The target was a secretion system C-terminal sorting domain-containing protein from an unclassified Pedobacter, or possibly one domain of that protein.

Target sequence: MATANKNLITTQSELGTDGLITERGIKAYPNPLKETLNVSWGSPDKIFLKSLDVYSVGGNRVFSMSYKPDERQATITFQQLPPGTYLLVGRYSDSKTETIKLIKY

The site comprised a loop from Val57 to Arg61, a loop from Gln80 to Pro83, and the strand residues Tyr55, Val62, Gly84, Thr85, Leu87, Val89 and Thr99. The binder was an antibody Fv whose residues are labelled HC (heavy chain) or LC (light chain) and numbered sequentially along each chain. Residues without a chain label belong to the target.

Starting design: VH: EVQLLESGGGVVQPGGSLRLSCAASGFTLSGQILNWVRQAPGRGLEWVSAINLIFDVTYYADSVKGRFTISRDNSKNTLYLQMNSLRAEDTAVYYCAKMEKFDVDDDFYRAIKYWGQGTLVTVSS VL: DIVMTQSPLSLPVTPGEPASISCRSSQSLLISNGNSFLDWYLQKPGQSPQLLIYLVSNRASGVPDRFSGSGSGTDFTLKISRVEAEDVGVYYCMQVWQEPYTFGQGTRLEIK

Modelled complex:
């Protein structure tokens, strides 16, 4: 599983400055990862994560999966991908995206 | 028409610095993936660096990491390669190159499609 | 780094005859959907490189159908069914599977 501990590119919006909570936020761990990435996300009311894609730094898609509105987590296998840098992109039903930089060793 | 025009090559002593420019026309840099590829005289192609402006990431060949920096200026639609601590083995023609997005089945694939004419860098004592 | 090894490095060909260039990677370039991240370039004398084949077997726009690519995983082949004078130059395979991206050493095709 990936960790969302260092060098994350994504925004996590769990709590606003006045106590308001934004439930959107993709977490991926361990990061760096070796073979398996755990991903979890929040879903605001009436908005859900439609897909997770993984891109190489050269912009080519190496993984894609669609998700149902009630899903909140997934596991992605990187076993057949080389060590390197990847971009995990989550796309929501309202067309907004979140991106996390991943390091695979 | 997509065009890339490199400039800034020249002769420099070992340990010196040089900045290459690549003026782009026919497209804007945003959302693109740009590369530097070099070719030593009489030798093959060597990928040097890229900037992925979809995800705002840069990446480098191990031979230049820490010495070279890829960057851009959107207002001038220009890509740069700052080369520091130059060595004799950095002597080459440097090409600026742009990836194109190709449709493949119901997906896409990116490969380098457009190349500039190159600019010569000579590192000699 | 992934080492790309081309064979032969020098390829003299009689016009009208076929040519075949091998490219081998030190590691598999295969992804789970069956694609391999391998491209071919041609550099004609005095010119910048030009894309010939992308994703193993797709001809770039304007590339004649006498050029074809094949292979998977670690072994790839570029074929020219009937070599013409304008095919002279150096052919490179390139992997875009793992940074740093790497080219083969080049195969110089010449008319004999």
């Amino acid at each position: 599983m990936a960790t969302a501990n260092k060098n994350l590119i994504t925004t996590q919006s769990e709590l606003g400055t006045d106590g308001l909570i934004t439930e959107r936020g993709i977490k991926a761990y361990p990061n760096p990862l070796k073979e398996t990435l755990n991903v979890s996300w929040g879903s605001p009311d009436k908005i859900f994560l439609k897909s997770l894609d993984v891109y190489s730094v050269g912009g080519n898609r190496v993984f894609s999966m669609s998700y149902k509105p009630d899903e909140r987590q997934a596991t992605i296998t990187f076993q057949q991908l080389p060590p390197g840098t990847y971009l995990l992109v989550g796309r929501y039903s309202d067309s907004k995206t979140e991106t996390i930089k991943l390091i695979k060793y | 028409e997509v065009q890339l025009l490199e400039s800034g090559g020249g002769v420099v002593q070992p340990g010196g610095s040089l900045r290459l420019s690549c003026a782009a026309s026919g497209f804007t840099l945003s959302g693109q993936i740009l590369n530097w590829v070099r070719q030593a005289p009489g030798r093959g192609l060597e990928w040097v660096s890229a900037i992925n402006l979809i995800f705002d990431v840069t990446y480098y060949a191990d031979s230049v990491k820490g010495r070279f920096t890829i960057s851009r200026d959107n207002s001038k639609n220009t890509l740069y390669l700052q080369m520091n601590s130059l060595r004799a083995e950095d002597t080459a023609v440097y090409y600026c190159a742009k990836m194109e997005k190709f449709d493949v089945d119901d997906d896409f694939y990116r490969a380098i499609k457009y190349w500039g004419q190159g600019t010569l860098v000579t590192v000699s004592s | 780094d992934i080492v790309m090894t081309q064979s032969p490095l020098s390829l003299p060909v009689t016009p009208g005859e076929p040519a075949s260039i091998s490219c081998r990677s030190s590691q598999s370039l295969l992804i789970s959907n069956g694609n391999s991240f391998l491209d071919w370039y041609l550099q004609k004398p005095g010119q910048s490189p030009q894309l010939l084949i992308y994703l193993v077997s797709n001809r770039a726009s304007g590339v004649p159908d006498r050029f074809s690519g094949s292979g998977s995983g670690t072994d790839f082949t570029l074929k020219i069914s009937r070599v013409e004078a304008e095919d002279v130059g150096v052919y490179y395979c390139m992997q875009v599977w793992q940074e740093p991206y790497t080219f083969g050493q080049g195969t110089r095709l010449e008319i004999k």

All structures and binding effects were computed rather than measured, and may be mistaken. Each candidate was made from, and compared with, the best design so far, termed the reference.

## Candidate 1

The variant carrying HC Phe108 to His, LC Val96 to Glu and LC Glu99 to Asn showed greatly reduced predicted binding. In the starting design, HC Phe108 lay against Tyr55, LC Val96 grazed Asn60, and LC Glu99 contacted Val57 and hydrogen-bonded to the Thr85 backbone. The variant could not be placed reliably on the target, leaving its contacts and the cause uncertain.

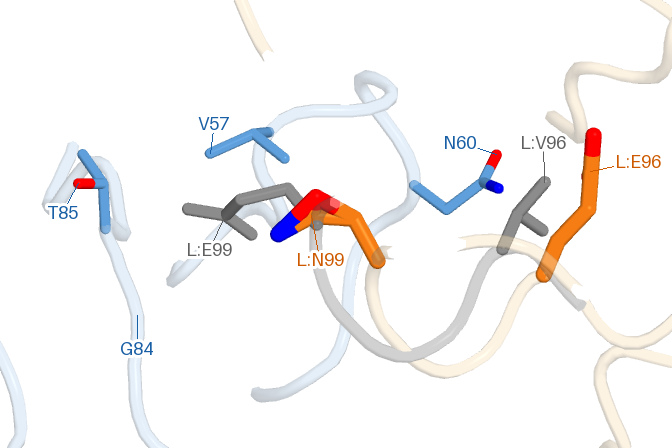
LC Glu99 to Asn and LC Val96 to Glu near Val57, Asn60 and Thr85, with old side chains gray, new ones orange and target residues blue. Only one of the repeated predictions is pictured each time, with dashes for its possible hydrogen bonds; the discussion ignores those that don't recur across predictions.

## Candidate 2

Set against the reference, the variant with HC Met99 to Lys and LC Trp97 to Phe was a stronger predicted binder. In CDR-H3, methionine had only brushed Gly58, whereas lysine hydrogen-bonded to its backbone. LC Phe97 kept Pro82 but gave up Leu81, and LC Gln98 and LC Glu99 lost their backbone bonds to Pro83 and Thr85. A donor suited to the exposed glycine backbone may have outweighed these losses. Both mutations were carried forward.

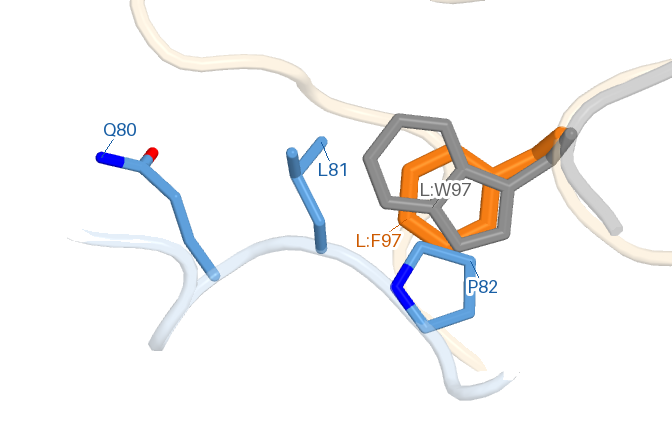
LC Trp97 to Phe beside Gln80, Leu81 and Pro82.

## Candidate 3

Per the model, combining HC Phe55 to Tyr, HC Tyr59 to Thr and LC Tyr101 to Phe probably impaired recognition. In CDR-H2, HC Phe55 had covered Tyr55, Leu87, Val89 and Thr99; its replacement no longer reached Tyr55. HC Thr59 still touched Val57 but lacked tyrosine's bond to that backbone, and LC Phe101, having no hydroxyl, lost the bond to Gly58. These losses could not be separated, and the reference stood.

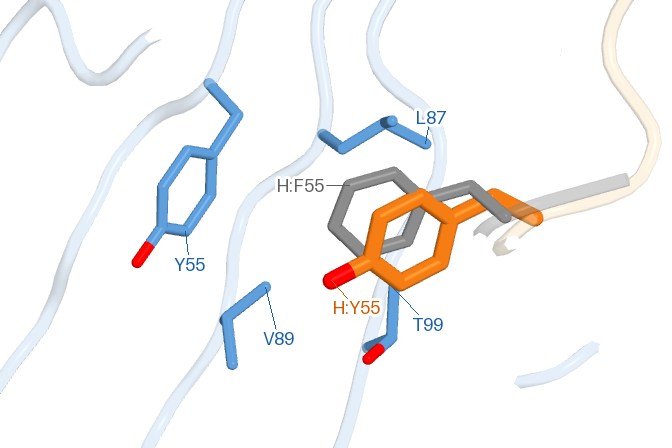
HC Phe55 to Tyr among Tyr55, Leu87, Val89 and Thr99.

## Candidate 4

For HC Phe55 to Trp with LC Ser32 to Asp, the prediction was essentially no change in binding. Tryptophan retained Tyr55 and Leu87 but not Val89 or Thr99, and LC Asp32 lacked serine's marginal contact with Val62. The larger ring appeared tolerable on this mostly nonpolar patch, but neither mutation was adopted.

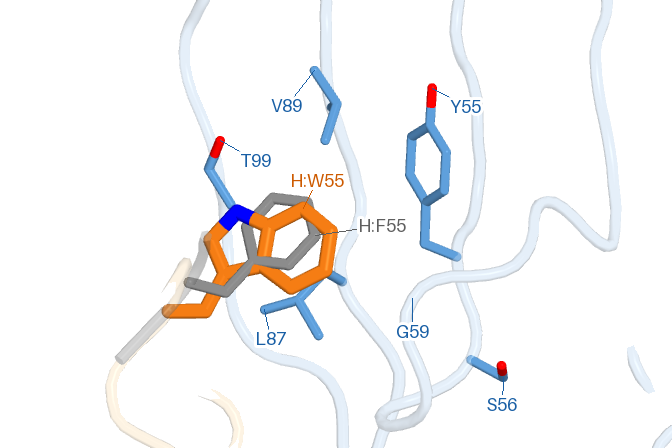
HC Phe55 to Trp near Tyr55, Leu87, Val89 and Thr99.

## Candidate 5

LC Ile31 to Val with LC Tyr101 to Ser left computed binding about the same. In CDR-L1, valine rested on Val62 as isoleucine had. LC Ser101 lost the Gly58 hydrogen bond, while LC Phe97 picked up Leu81. That bond therefore seemed dispensable. The reference was unchanged.

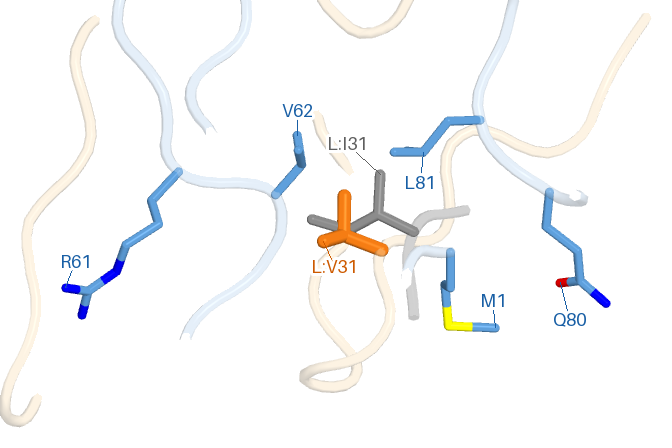
LC Ile31 to Val near Arg61, Val62 and Leu81.

## Candidate 6

With HC Phe108 to Thr and LC Ser32 to Tyr, predicted affinity was lowered relative to the reference. Threonine did not sustain the Tyr55 contact. LC Tyr32 reached much further than serine, bonding to Arg61 and lying along Val62, Phe63 and Ser64. The binder shifted, however: HC Phe102 took over Tyr55, and HC Lys99 engaged Gly59 and Asn60, which HC Arg110 and HC Tyr109 respectively released. The new contacts apparently did not compensate, and the pair was dropped.

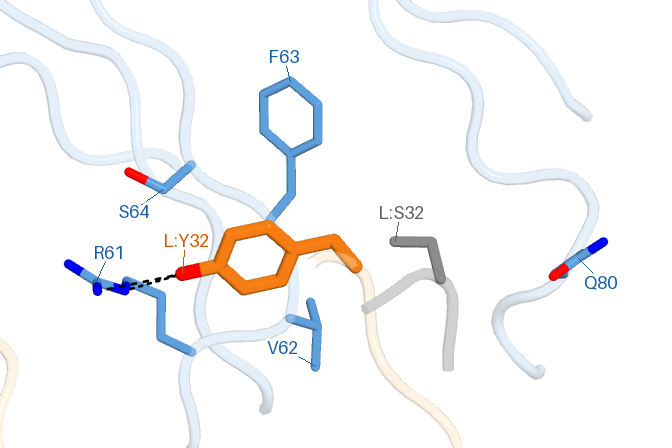
LC Ser32 to Tyr alongside Arg61, Val62, Phe63 and Ser64.

## Candidate 7

The variant with HC Val57 to Asp and LC Glu99 to Pro showed far weaker modelled binding. HC Asp57 exchanged nonpolar contact with Val57 for a hydrogen bond to Thr85 and a salt bridge to Lys101, while LC Pro99 stayed against Val57. In the displaced complex, HC Phe55 slid from Val89 and Thr99 toward Val57 and Thr85. A charge beside this hydrophobic surface may have been costly despite its new partners. Neither mutation was kept.

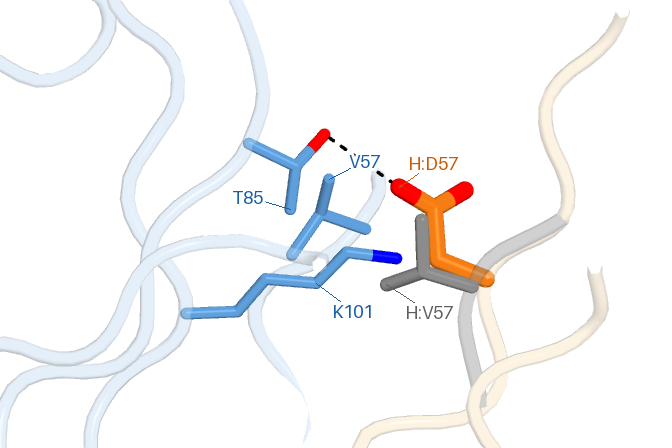
HC Val57 to Asp near Val57, Thr85 and Lys101, with the old binder superposed on the new pose.

## Candidate 8

The variant combining HC Tyr59 to Arg, HC Asp107 to Asn and HC Phe108 to Tyr was predicted to be a much weaker binder than the reference. The original residues had engaged Val57, Arg61 and Tyr55, respectively. Neutral asparagine could not reproduce the salt bridge to Arg61, but without a dependable binding mode any explanation remained tentative. The candidate was discarded.

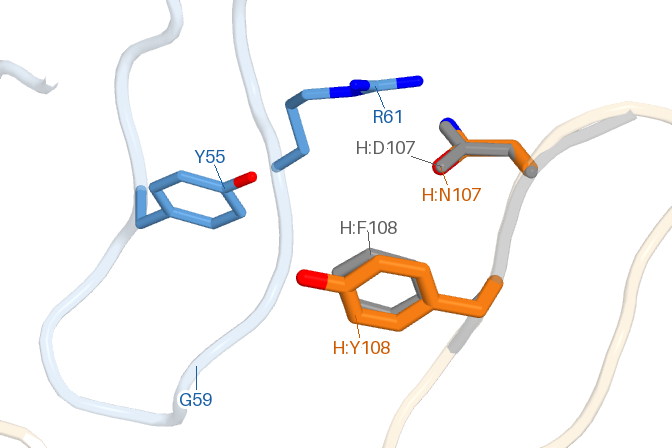
HC Phe108 to Tyr and HC Asp107 to Asn near Tyr55, Gly59 and Arg61, with the variant superposed on the earlier pose.

## Candidate 9

According to the model, HC Lys99 to Arg, LC Phe37 to Leu and LC Tyr101 to Trp together probably impaired recognition severely. HC Lys99 and LC Tyr101 had both bonded to the Gly58 backbone, and LC Phe37 had covered Asn60 and Val62. Bulkier side chains might have crowded the loop, but no trustworthy complex was obtained to show this. The reference was retained.

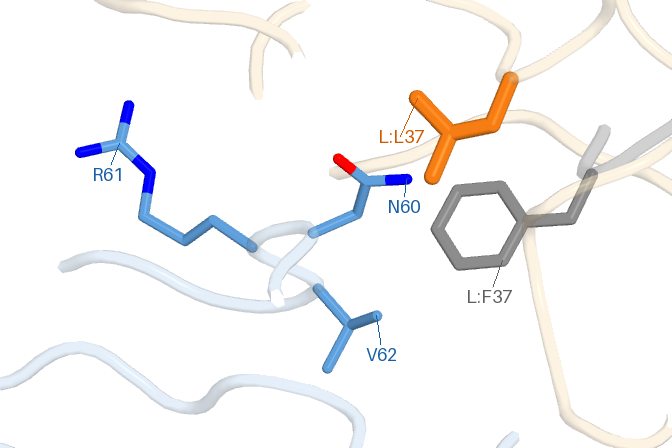
LC Phe37 to Leu near Asn60, Arg61 and Val62.

## Candidate 10

For LC Val96 to Ile with LC Phe97 to Leu, the prediction was enhanced binding. Isoleucine just reached Asn60, which valine had not consistently done, and leucine preserved the Pro82 contact. LC Ser32, LC Gln98 and LC Glu99 gained bonds to the backbones of Val62, Pro83 and Thr85, while HC Arg110 lost its packing against Gly59 and LC Tyr101 its Gly58 bond. The benefit may thus have come indirectly, from better seating of the light-chain loops. This candidate became the reference.

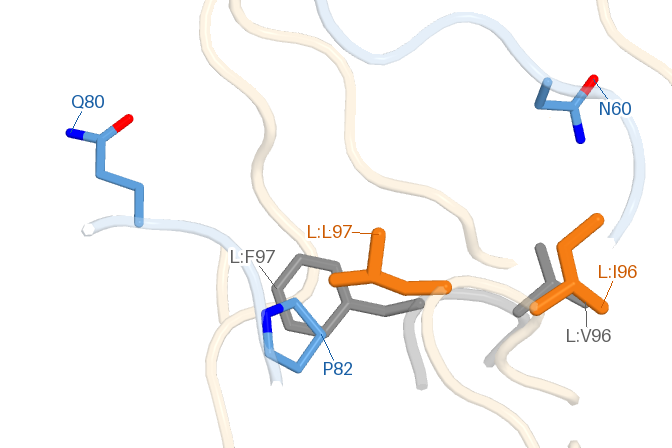
LC Phe97 to Leu and LC Val96 to Ile near Asn60, Gln80 and Pro82.

## Candidate 11

HC Arg110 to Tyr with LC Leu97 to Trp gave poorer predicted binding. HC Tyr110 kept the main-chain bond to Asn60 but merely lay against Gly59, whose backbone arginine had hydrogen-bonded. LC Trp97 added Leu81 to the Pro82 contact, yet LC Ile31 and LC Ser32 disengaged from Val62. The lost backbone bonds offered a plausible explanation, and the pair was not adopted.

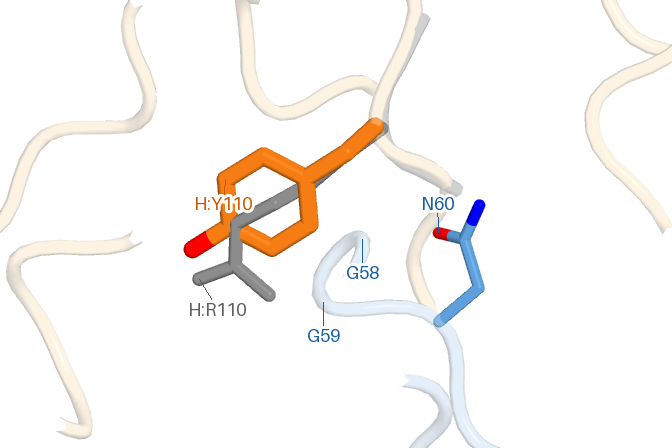
HC Arg110 to Tyr beside Gly58, Gly59 and Asn60.

## Candidate 12

With HC Gly31 to Asp, HC Val57 to Ser and HC Arg110 to Trp, computed affinity fell far below that of the reference. HC position 31 made no stable contact before or after. Serine relinquished Val57, and tryptophan covered Gly59 and Asn60 without arginine's bond to Gly59. HC Phe55 also left Val89 and Thr99, as it had when HC Val57 was last replaced, and LC Glu99 lost its Thr85 bond. The valine may help hold CDR-H2 in place. None of these mutations was kept.

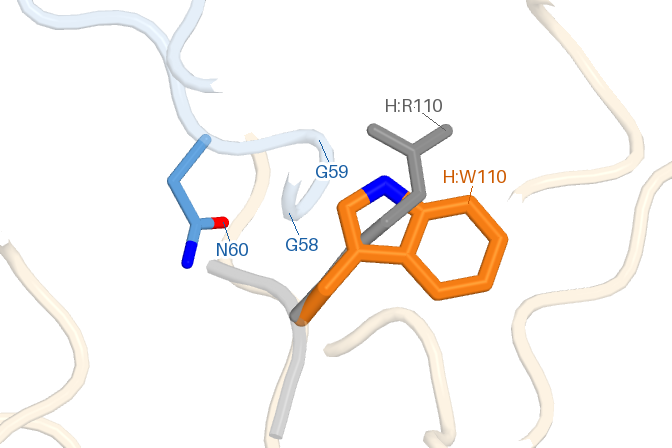
HC Arg110 to Trp beside Gly58, Gly59 and Asn60.

## Candidate 13

The variant carrying LC Ile31 to His, LC Leu97 to Trp and LC Tyr101 to Pro showed improved predicted binding. Histidine rested on Val62, like isoleucine, and also hydrogen-bonded to its backbone, a role LC Ser32 gave up. Tryptophan spanned Leu81 and Pro82, and proline shed only a faint Gly58 contact. HC Arg110 again lay against Gly59, although LC Phe37 left Val62 and LC Gln98 lost its Pro83 bond. LC Trp97 had also appeared in candidate 11, suggesting that the accompanying mutations mattered. All three were carried forward.

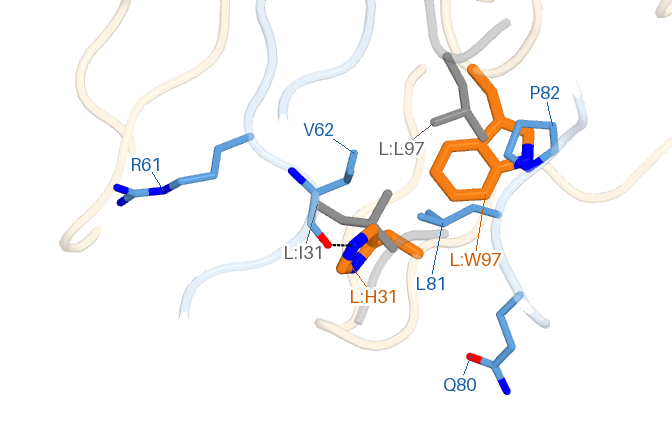
LC Leu97 to Trp and LC Ile31 to His near Val62, Leu81 and Pro82.

## Candidate 14

Compared with the new reference, the variant with HC Tyr59 to Asn and LC His31 to Asn was a weaker modelled binder. HC Asn59 only grazed Val57, and LC Asn31 skimmed Arg61 and Val62 without the backbone bond. LC Glu99 also lost its Thr85 bond. Asparagine was probably too small to stand in for these rings, and the reference stood.

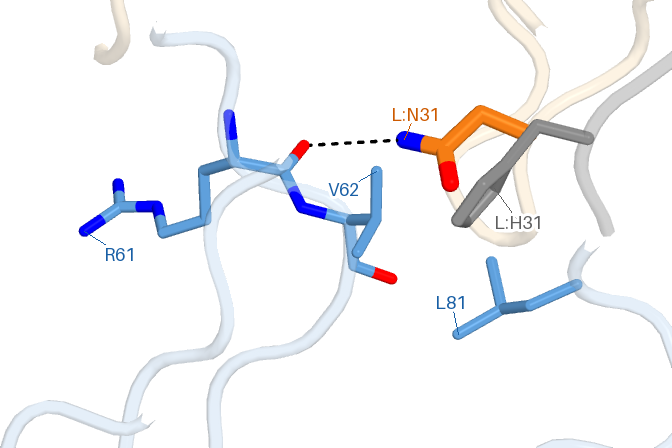
LC His31 to Asn near Arg61, Val62 and Leu81.

## Candidate 15

In the model, HC Asn52 to Glu, HC Phe55 to Met and HC Tyr59 to Asn jointly caused a large loss of recognition. Glutamate, which normally cannot donate a hydrogen bond, lost asparagine's link to the Val57 backbone and lay against nonpolar Leu87. Methionine retained only Leu87 and Thr99, and HC Asn59 left Val57. Much of the CDR-H2 grip seemed to be gone, and the candidate was discarded.

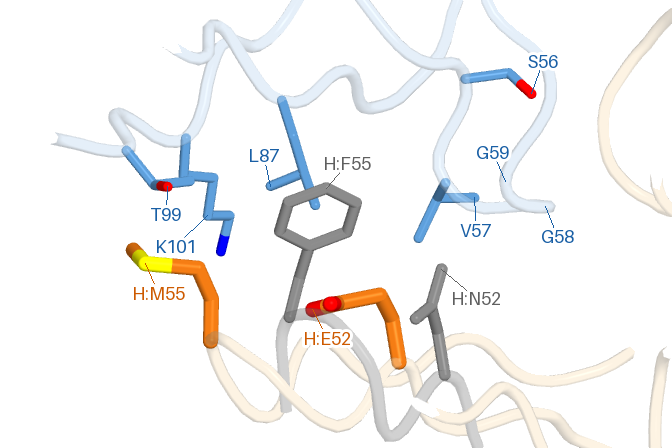
HC Phe55 to Met and HC Asn52 to Glu near Val57, Leu87 and Thr99.

## Candidate 16

For HC Phe55 to Ile with HC Arg110 to Tyr, the prediction was reduced binding. Isoleucine reached only Leu87, suggesting that hydrophobicity without a broad ring covered the patch poorly. HC Tyr110 again kept the Asn60 bond but lacked the one to Gly59. Neither mutation was adopted.

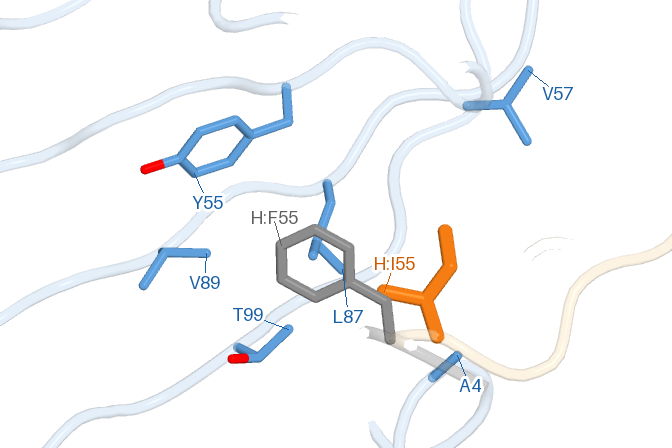
HC Phe55 to Ile among Tyr55, Leu87, Val89 and Thr99.

## Candidate 17

HC Phe108 to Trp with LC Trp97 to Tyr gave much poorer computed binding. HC Trp108 kept Tyr55 and added Arg61, while LC Tyr97 held Pro82 but not Leu81. Designs had improved before without the Leu81 contact, so these changes did not explain the size of the decline. The reference was retained.

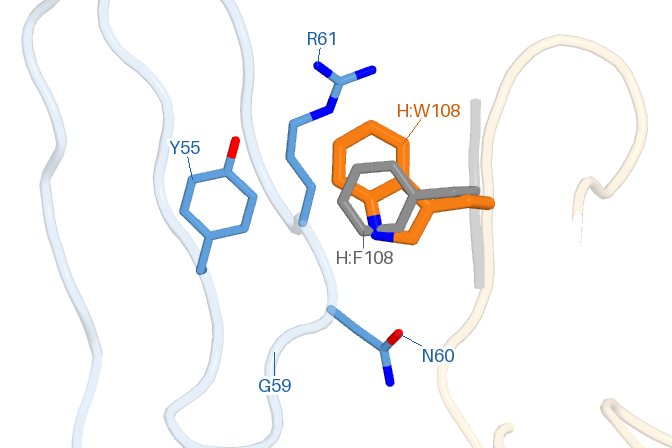
HC Phe108 to Trp near Tyr55, Asn60 and Arg61.

## Final design and requirements of the site

Candidate 13 was the best overall, with a confidently modelled interface and far better predicted binding than the starting design. Its net mutations were HC Met99 to Lys, LC Ile31 to His, LC Val96 to Ile and LC Tyr101 to Pro.

Final design: VH: EVQLLESGGGVVQPGGSLRLSCAASGFTLSGQILNWVRQAPGRGLEWVSAINLIFDVTYYADSVKGRFTISRDNSKNTLYLQMNSLRAEDTAVYYCAKKEKFDVDDDFYRAIKYWGQGTLVTVSS VL: DIVMTQSPLSLPVTPGEPASISCRSSQSLLHSNGNSFLDWYLQKPGQSPQLLIYLVSNRASGVPDRFSGSGSGTDFTLKISRVEAEDVGVYYCMQIWQEPPTFGQGTRLEIK

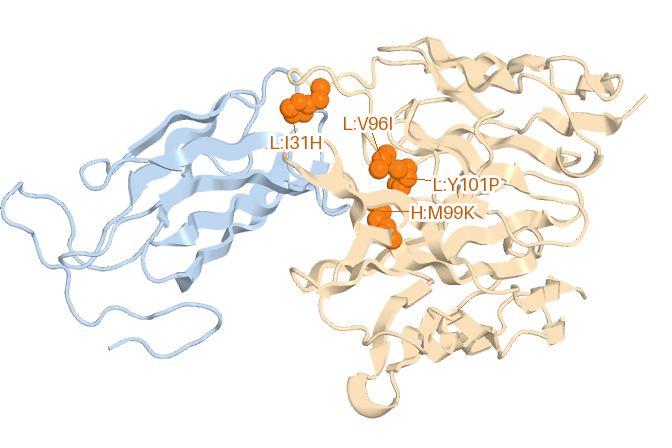
The whole final complex, with the target pale blue, the binder pale orange and side chains differing from the start as orange spheres.

Because mutations were always combined, preferences at single positions remained inferences. The predictions favored hydrogen-bond donors along the target's exposed backbone: HC Asn52 at Val57, HC Lys99 at Gly58, HC Arg110 at Gly59 and LC His31 at Val62. Around these, they favored phenylalanine at HC 55 over Tyr55, Leu87, Val89 and Thr99 (tryptophan was tolerated), phenylalanine at HC 108 against Tyr55, and HC Val57 and HC Tyr59 against Val57. HC Asp107 paired with Arg61, LC Glu99 bonded to Thr85, and HC Tyr109 and LC Phe37 covered Asn60. Pro82 accepted tryptophan, phenylalanine or leucine at LC 97, and LC 101 needed no direct contact.

The predictions disfavored combinations that placed polar residues at HC 57, non-aromatic residues at HC 55 or HC 59, or aromatic rings at HC 110, as well as every replacement tried for HC Phe108 or LC Glu99.